# A nanobody against a bacterial YCII-related domain-containing protein

Target, a YCII-related domain-containing protein: MLYVLHAYDFTDEQALDRRLAARPHHFEGARQLKANGHFVMGGALLSPEGTMIGSMMVVDFEHEQALRQWLDAEPYVTGQVWEKIDIKPFRQADI

Starting nanobody (both chains are numbered sequentially, with no antibody scheme): QVQLQESGGGLVQAGGSLRLSCAVSGSLLSFVNVGWYRQAPGKQREFVASIDSDSTGIYRDSVKGRFTISRDNAKNTVYLQMNSLKPEDTAVYYCNARRIVYDGGFYLAAYWGQGTQVTVSS

Predicted starting complex, target first:
């Protein structure tokens, strides 16, 4: 089952510092997801001015429990980088 | 309903110490992290410290070495030990707890306490 994640960062003055501190662990986690067939795509959400304001990811998990276990350990969650997260089941259009 | 109750604030001289507590209704283990933010009058709310379910703490740079965050899962309480307090630490301190919830999709739900005042006199 594909899932689409939209996440928005905290906006306090220290939020970018937390993102930079967590980023090496976040990227290592994303590489592990990709190696295990769970990562489809992802990247930073940008403001109109080009600053990072959040993240989008498309991930593939067999069931919701596996998705939850991943999120509970996600460095941007545990590191107070993402303030808000919304995840929906997702079906890619066949084109 | 999740409730967060902060305590331990007060008036202290510069160089003094305070210990803040955040008691969480229900199980502390159900949260991915619990932490502290603070807000001084006319300022934006700012991150102070957070502790995850593995007891790993993260801190803003200006409090590293002075503040220590800890958790007691049996008491469902998170503590912020604040040492070497400075006048710039004066603020209302808010407990924040976050967990993954399901309601037609997965969401990161956030809960906030009412705050406790910390005042550091010079």
């Amino acid at each position: 089952m594909l899932y689409v994640l939209h996440a928005y960062d905290f906006t306090d003055e220290q939020a970018l510092d937390r993102r930079l501190a967590a980023r090496p662990h976040h990227f290592e986690g994303a590489r592990q997801l990709k190696a295990n067939g769970h990562f489809v795509m992802g990247g930073a959400l940008l403001s109109p001015e080009g600053t990072m304001i959040g993240s989008m990811m498309v991930v593939d998990f067999e069931h919701e429990q596996a998705l939850r276990q991943w999120l509970d350990a996600e460095p941007y969650v545990t590191g107070q980088v993402w303030e808000k997260i919304d995840i929906k089941p997702f079906r890619q259009a066949d084109i | 309903q999740v409730q967060l109750q902060e305590s331990g604030g007060g008036l202290v001289q510069a160089g003094g110490s305070l210990r803040l507590s955040c008691a969480v209704s229900g199980s502390l283990l159900s949260f991915v992290n619990v932490g502290w933010y603070r807000q001084a009058p006319g300022k934006q709310r700012e991150f102070v410290a957070s502790i995850d379910s593995d007891s790993t703490g993260i801190y803003r740079d200006s409090v590293k070495g002075r503040f220590t965050i800890s958790r007691d899962n049996a008491k469902n309480t998170v503590y912020l030990q604040m040492n070497s307090l400075k006048p710039e630490d004066t603020a209302v301190y808010y407990c924040n707890a976050r967990r993954i919830v399901y309601d037609g999709g997965f969401y990161l739900a956030a809960y906030w306490g009412q705050g406790t005042q910390v005042t550091v006199s010079s």

All structures and binding effects described here come from a prediction model, not from laboratory measurements.

## CDR3 at the target's strand edge

Q: The binder's G105, in CDR3, only grazes target I87 and K88. What does G105T do?

A: This variant is predicted to bind better, and it becomes the parent sequence. T105 hydrogen-bonds to the backbone of target I87, although the binder's L108 loses its backbone bond to target I85. Threonine may help by adding a hydroxyl and restricting a flexible loop.

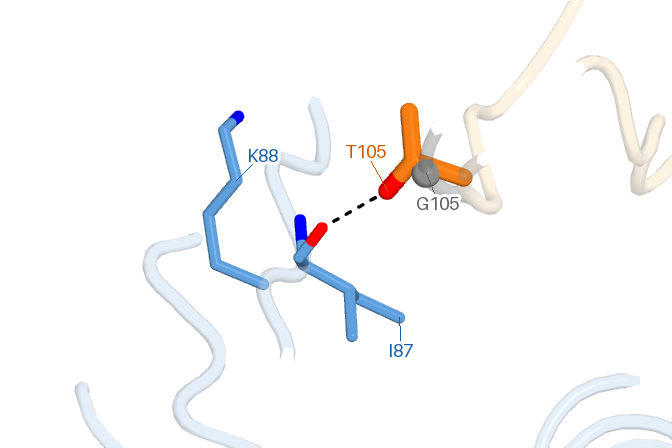
G105T beside target I87 and K88, with the old side chain gray, the new one orange and target residues blue. The close-ups each come from a single predicted structure, whose polar contacts are dashed; the description keeps to bonds found in a majority of the models.

## CDR1 and CDR2 around target V77 to Q80

Q: In CDR2, I58 rests against target G79. How does I58T fare?

A: Predicted affinity falls. T58 keeps no stable contact, and the binder's S50 loses its hydrogen bond to target Q80. The smaller, more polar side chain probably cannot fill isoleucine's place.

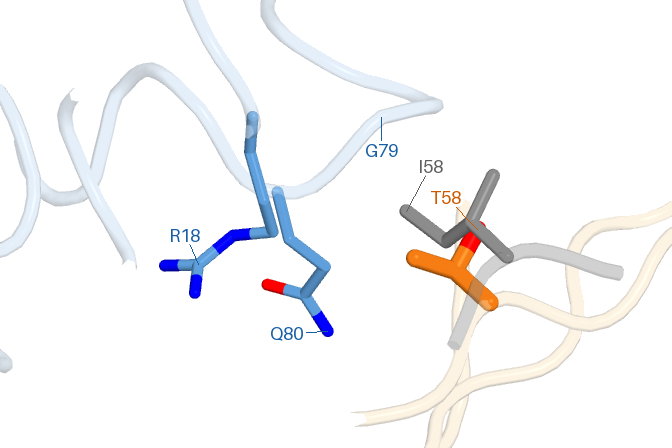
I58T with target R18, G79 and Q80.

Q: What if the same I58, lying on target G79, receives the swap I58R?

A: The variant is predicted to bind worse, so I58 stays. R58 still touches target G79 and hydrogen-bonds to the T78 backbone, but the framework's contacts shift. Binder F47 and R60 stop packing on target Q80 and Q14, respectively, and binder E46 approaches the like-charged target E13. Despite new contacts with target F10 and D12, the long, charged side chain seems to fit less well.

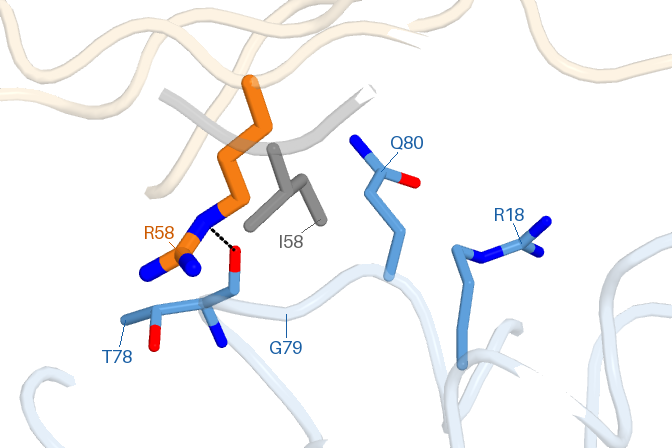
I58R with target R18, T78, G79 and Q80.

Q: N33, in CDR1, hydrogen-bonds to target Q80 and the backbone of V77 and T78. What follows from N33Y?

A: The swap is predicted to weaken binding and is dropped. Y33 packs against those residues without the hydrogen bonds. The binder's R98 also loses its bonds to target Q80 and the W82 backbone, bonding to the E83 backbone instead. The ring may crowd this polar network.

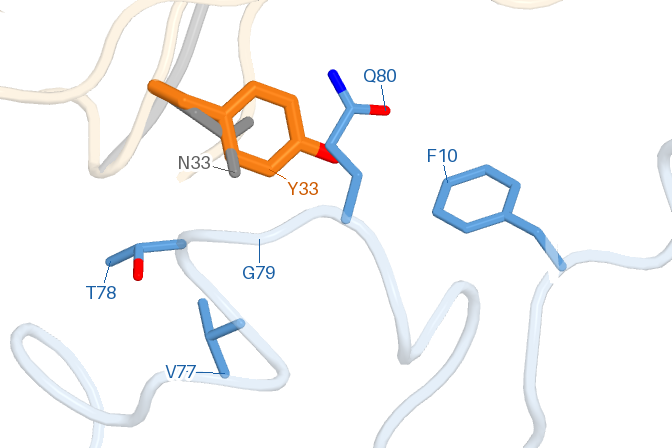
N33Y with target V77, T78 and Q80.

## CDR3 along the target's helix and strand

Q: L108, in CDR3, lies against target I85. What is the effect of L108F?

A: This variant is predicted to bind far more tightly and takes over as the parent sequence. F108 spreads across target V77, W82, E83, K84 and I85, while the binder's F106 gains contact with target L71. A broad ring probably fills this partly hydrophobic patch more completely than leucine, outweighing the bonds that binder N33 loses to target V77 and Q80.

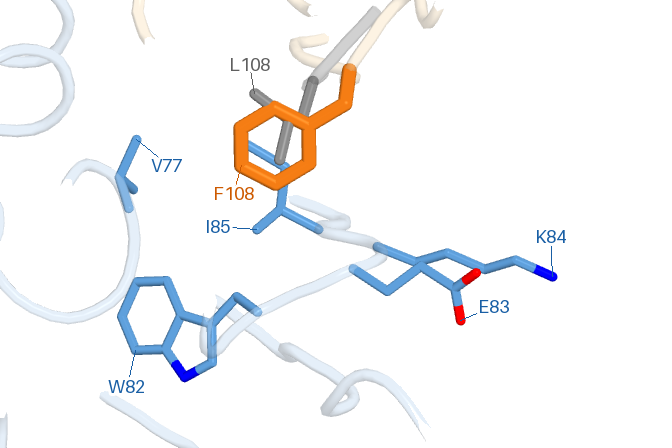
L108F with target V77, W82, E83, K84 and I85.

Q: In CDR3, Y102 touches and hydrogen-bonds to target E64, while T105 now only brushes target D86 and I87. What happens with Y102F and T105G together?

A: The nanobody is much less likely to bind, by the model, and both swaps are discarded. No reliable bound arrangement emerges, so there are no new contacts to interpret. The pair removes hydroxyls and may loosen the loop, but neither swap can be blamed individually.

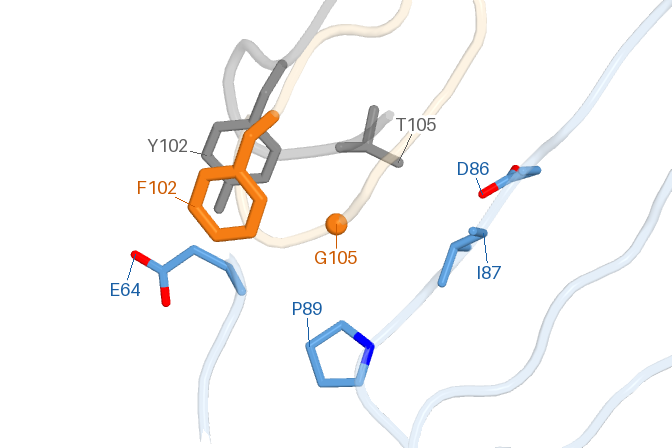
Y102F and T105G with target E64, D86 and I87.

## CDR2 near target T78

Q: D52, in CDR2, sits against target T78. What does D52P do?

A: Predicted affinity is about the same, and the parent sequence is retained. P52 also touches target T78, and the binder's I58 gains contact with target R18. Aspartate's charge appears unnecessary here.

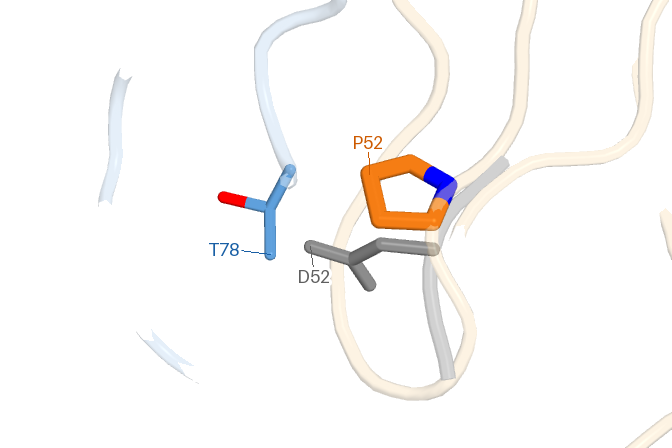
D52P with target T78.

Q: Also in CDR2, S50 hydrogen-bonds to target Q80, while D52 touches target T78. How do S50T and D52L fare together?

A: The pair is predicted to strengthen binding, and both swaps enter the parent sequence. T50 bonds to the backbone of target T78 and packs on G79 and Q80. L52 spans target T78 and H25, and the binder's D54 and T56 also reach that histidine. Some contacts disappear, including binder I58's with target G79. The wider footprint may explain the gain, but the credit cannot be divided between the swaps.

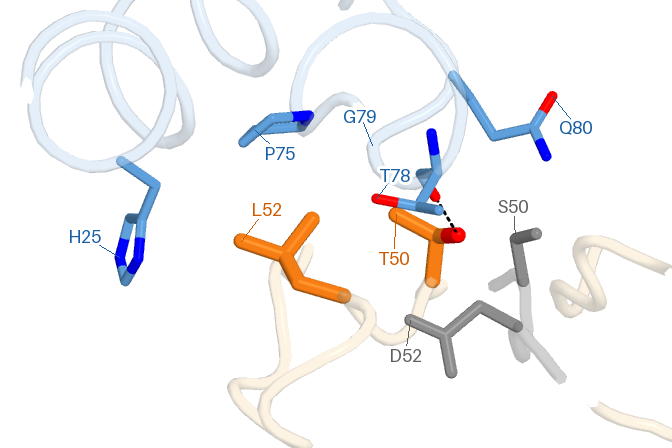
S50T and D52L with target H25, T78, G79 and Q80.

## CDR3 near target Q80 and E64

Q: R98, in CDR3, lies on target F10 and hydrogen-bonds to Q80 and the backbone of V77 and W82. What comes of R98Y?

A: Predicted affinity falls steeply, so R98 stays. Y98 keeps only the contact with target F10, and the binder's I100 trades packing on target R68 for V77. A rigid phenol probably cannot replace arginine's flexible reach and multiple hydrogen-bond donors.

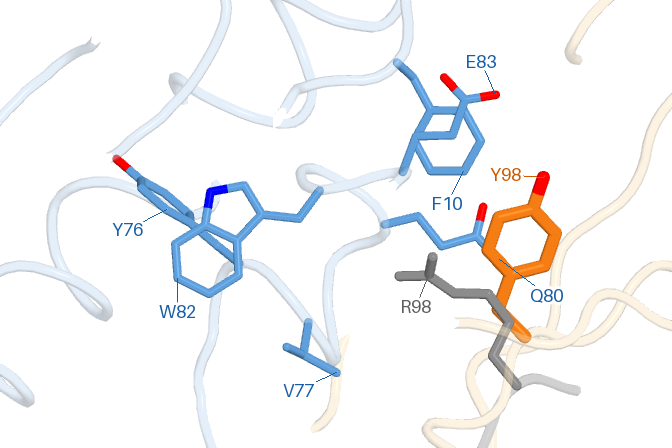
R98Y with target F10, V77, Q80 and W82.

Q: F106, in CDR3, nestles against target E64, L67 and I87. What about F106Y?

A: The model predicts essentially unchanged binding, and F106 is kept. Y106 adds a hydrogen bond to target E64 but loses L67, and the binder's Y102 stops packing on target E64. The polar gain may simply offset the lost packing.

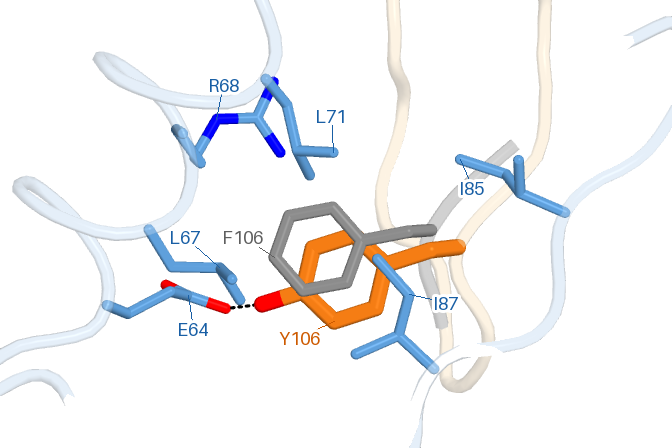
F106Y with target E64, L67 and I87.

## CDR1 and CDR2 near target D72, A73 and T78

Q: F31, in CDR1, hardly reaches target D72. How does F31D turn out?

A: Predicted binding holds roughly steady, and the swap is not adopted. D31 brings a negative charge close to target D72. The position may be exposed enough for water to screen the repulsion.

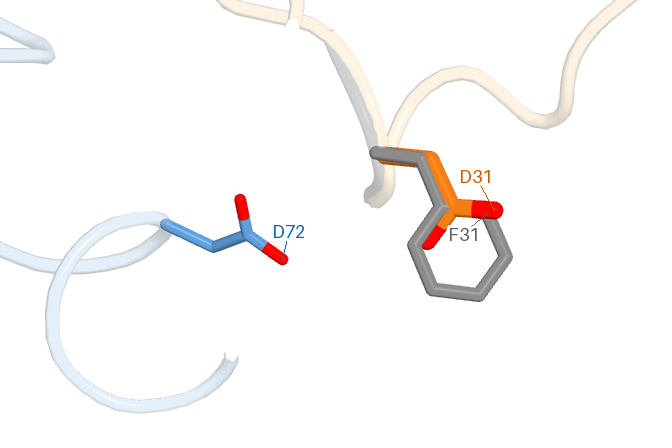
F31D with target D72.

Q: I51, in CDR2, makes only glancing contact with target T78. What does I51S do?

A: The variant is predicted to bind about as well as the parent sequence, which stands. S51 is equally remote from the target, although the binder's D54 loses its bond to target H25. Position 51 seems to contribute little directly.

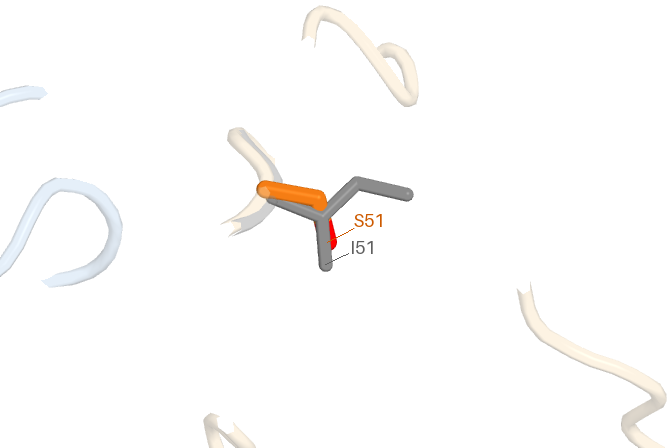
I51S, with no target residue close enough to be drawn.

Q: S53, in CDR2, touches target A73 and hydrogen-bonds to its backbone. What is the result of S53D?

A: This variant is predicted to bind more weakly and is set aside. D53 leaves target A73 and merely skims T78. The binder's T50 exchanges its bond to the target T78 backbone for one to Q80, and binder R60 gains a salt bridge with target E13. A likely cause of the decline is that a carboxylate cannot donate a hydrogen bond as serine's hydroxyl can.

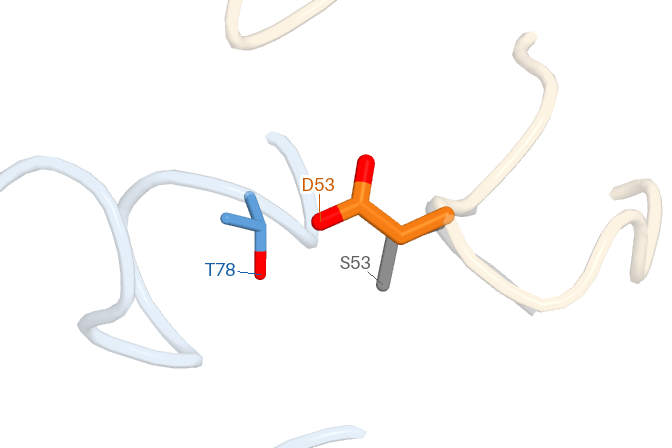
S53D with target T78, showing the old binder laid onto the new pose.

## CDR3 and CDR2 across the target's face

Q: F108, in CDR3, covers target V77 and W82 through I85. What happens with F108Y?

A: The swap is predicted to weaken binding greatly, so F108 remains. Y108 hydrogen-bonds to the backbone of target W82 but no longer packs on W82 or K84, and the binder's R98 loses its own bond to that backbone. The hydroxyl may displace the ring and compete with the arginine.

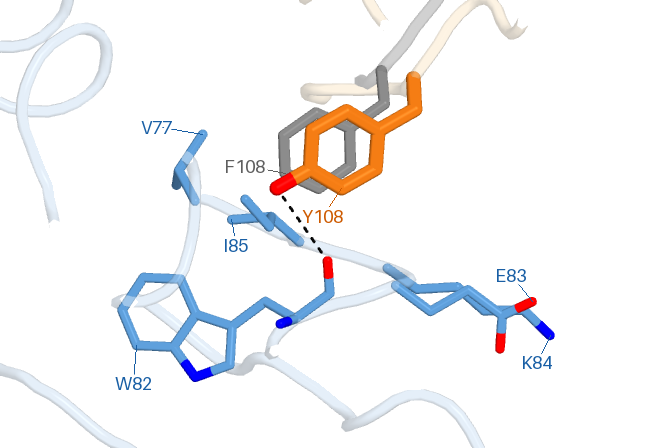
F108Y with target V77, W82, E83, K84 and I85.

Q: I58, in CDR2, now leans on target R18, A21 and A22, along a helix. How does I58L compare?

A: It is less likely to bind, by the model, and isoleucine is kept. L58 touches only target A21. Since leucine has the same size and similar hydrophobicity, isoleucine's branching near the backbone probably matters. Together with the threonine and arginine variants, this suggests a need for both its shape and its nonpolar bulk.

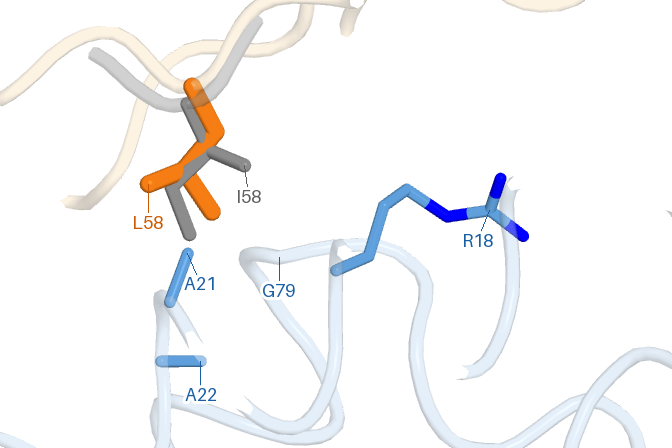
I58L with target R18, A21 and A22.

Q: R98, in CDR3, touches target F10 and bonds to Q80 and the V77 and W82 backbone. What does R98L do?

A: The variant is predicted to bind worse and is not carried forward. L98 packs on target F10 and Q80 without hydrogen bonds, while the binder's N33 gains contacts with target V77 and Q80. That partial compensation may explain why the loss is smaller than with tyrosine. Both swaps point to the value of arginine's polar tip.

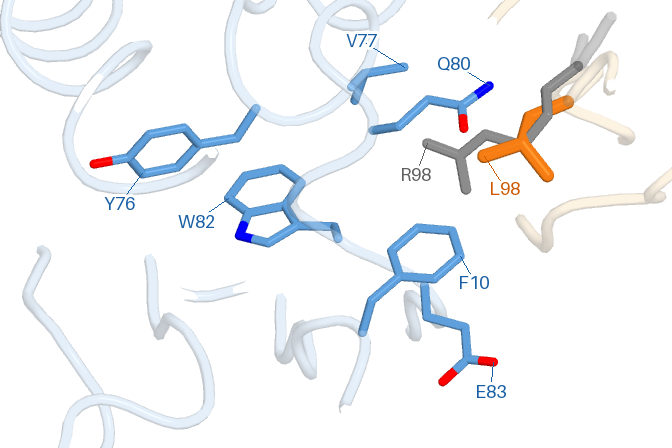
R98L with target F10, V77, Q80 and W82.

Q: In CDR3, N96 scarcely touches target Q80, and Y102 rests on target E64. What follows from N96L with Y102W?

A: Predicted affinity shows little change, and neither swap is kept. L96 remains marginal, W102 still lies on target E64, and the binder's F106 gains contact with target R68. Both positions may tolerate substitution, though opposing effects could also cancel.

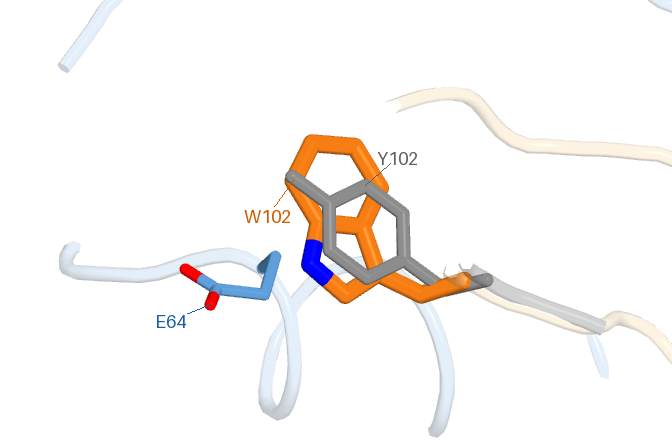
Y102W with target E64.

## What this target wants from a binder

The best design carries S50T, D52L, G105T and L108F. It has a confidently modelled interface and is predicted to bind far better than the starting nanobody.

Final sequence: QVQLQESGGGLVQAGGSLRLSCAVSGSLLSFVNVGWYRQAPGKQREFVATILSDSTGIYRDSVKGRFTISRDNAKNTVYLQMNSLKPEDTAVYYCNARRIVYDGTFYFAAYWGQGTQVTVSS

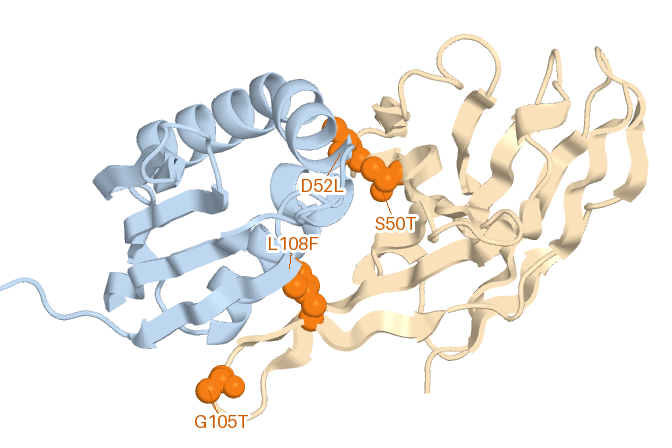
The final complex, with the target pale blue, the binder pale orange and side chains that differ from the start as orange spheres.

In CDR3, the predictions favor phenylalanine at 108, an aromatic ring without a hydroxyl, over target V77 and W82 through I85. They also favor arginine at 98, donating hydrogen bonds to target Q80 and the nearby backbone. Either phenylalanine or tyrosine serves at 106, against target E64 and I87, while binder I100 packs on target R68 and L71. Threonine is preferred to glycine at 105, although it has no steady contact in the final model.

In CDR2, the predictions favor T50 and L52 as a pair, covering target H25 and T78 through Q80. They also favor a small hydrogen-bond donor at 53, beside target A73, and isoleucine at 58, against the helix bearing target R18, A21 and A22. In CDR1, compact N33 is preferred to a bulky ring, while binder positions 31 and 51 tolerate the swaps tried.

The predictions argue against tyrosine at binder positions 33, 98 and 108, leucine at 98, aspartate at 53, threonine, arginine or leucine at 58, and Y102F combined with T105G. On this target, a new hydrogen bond is not enough to raise predicted affinity when it costs existing packing or disturbs a neighbor's bonds.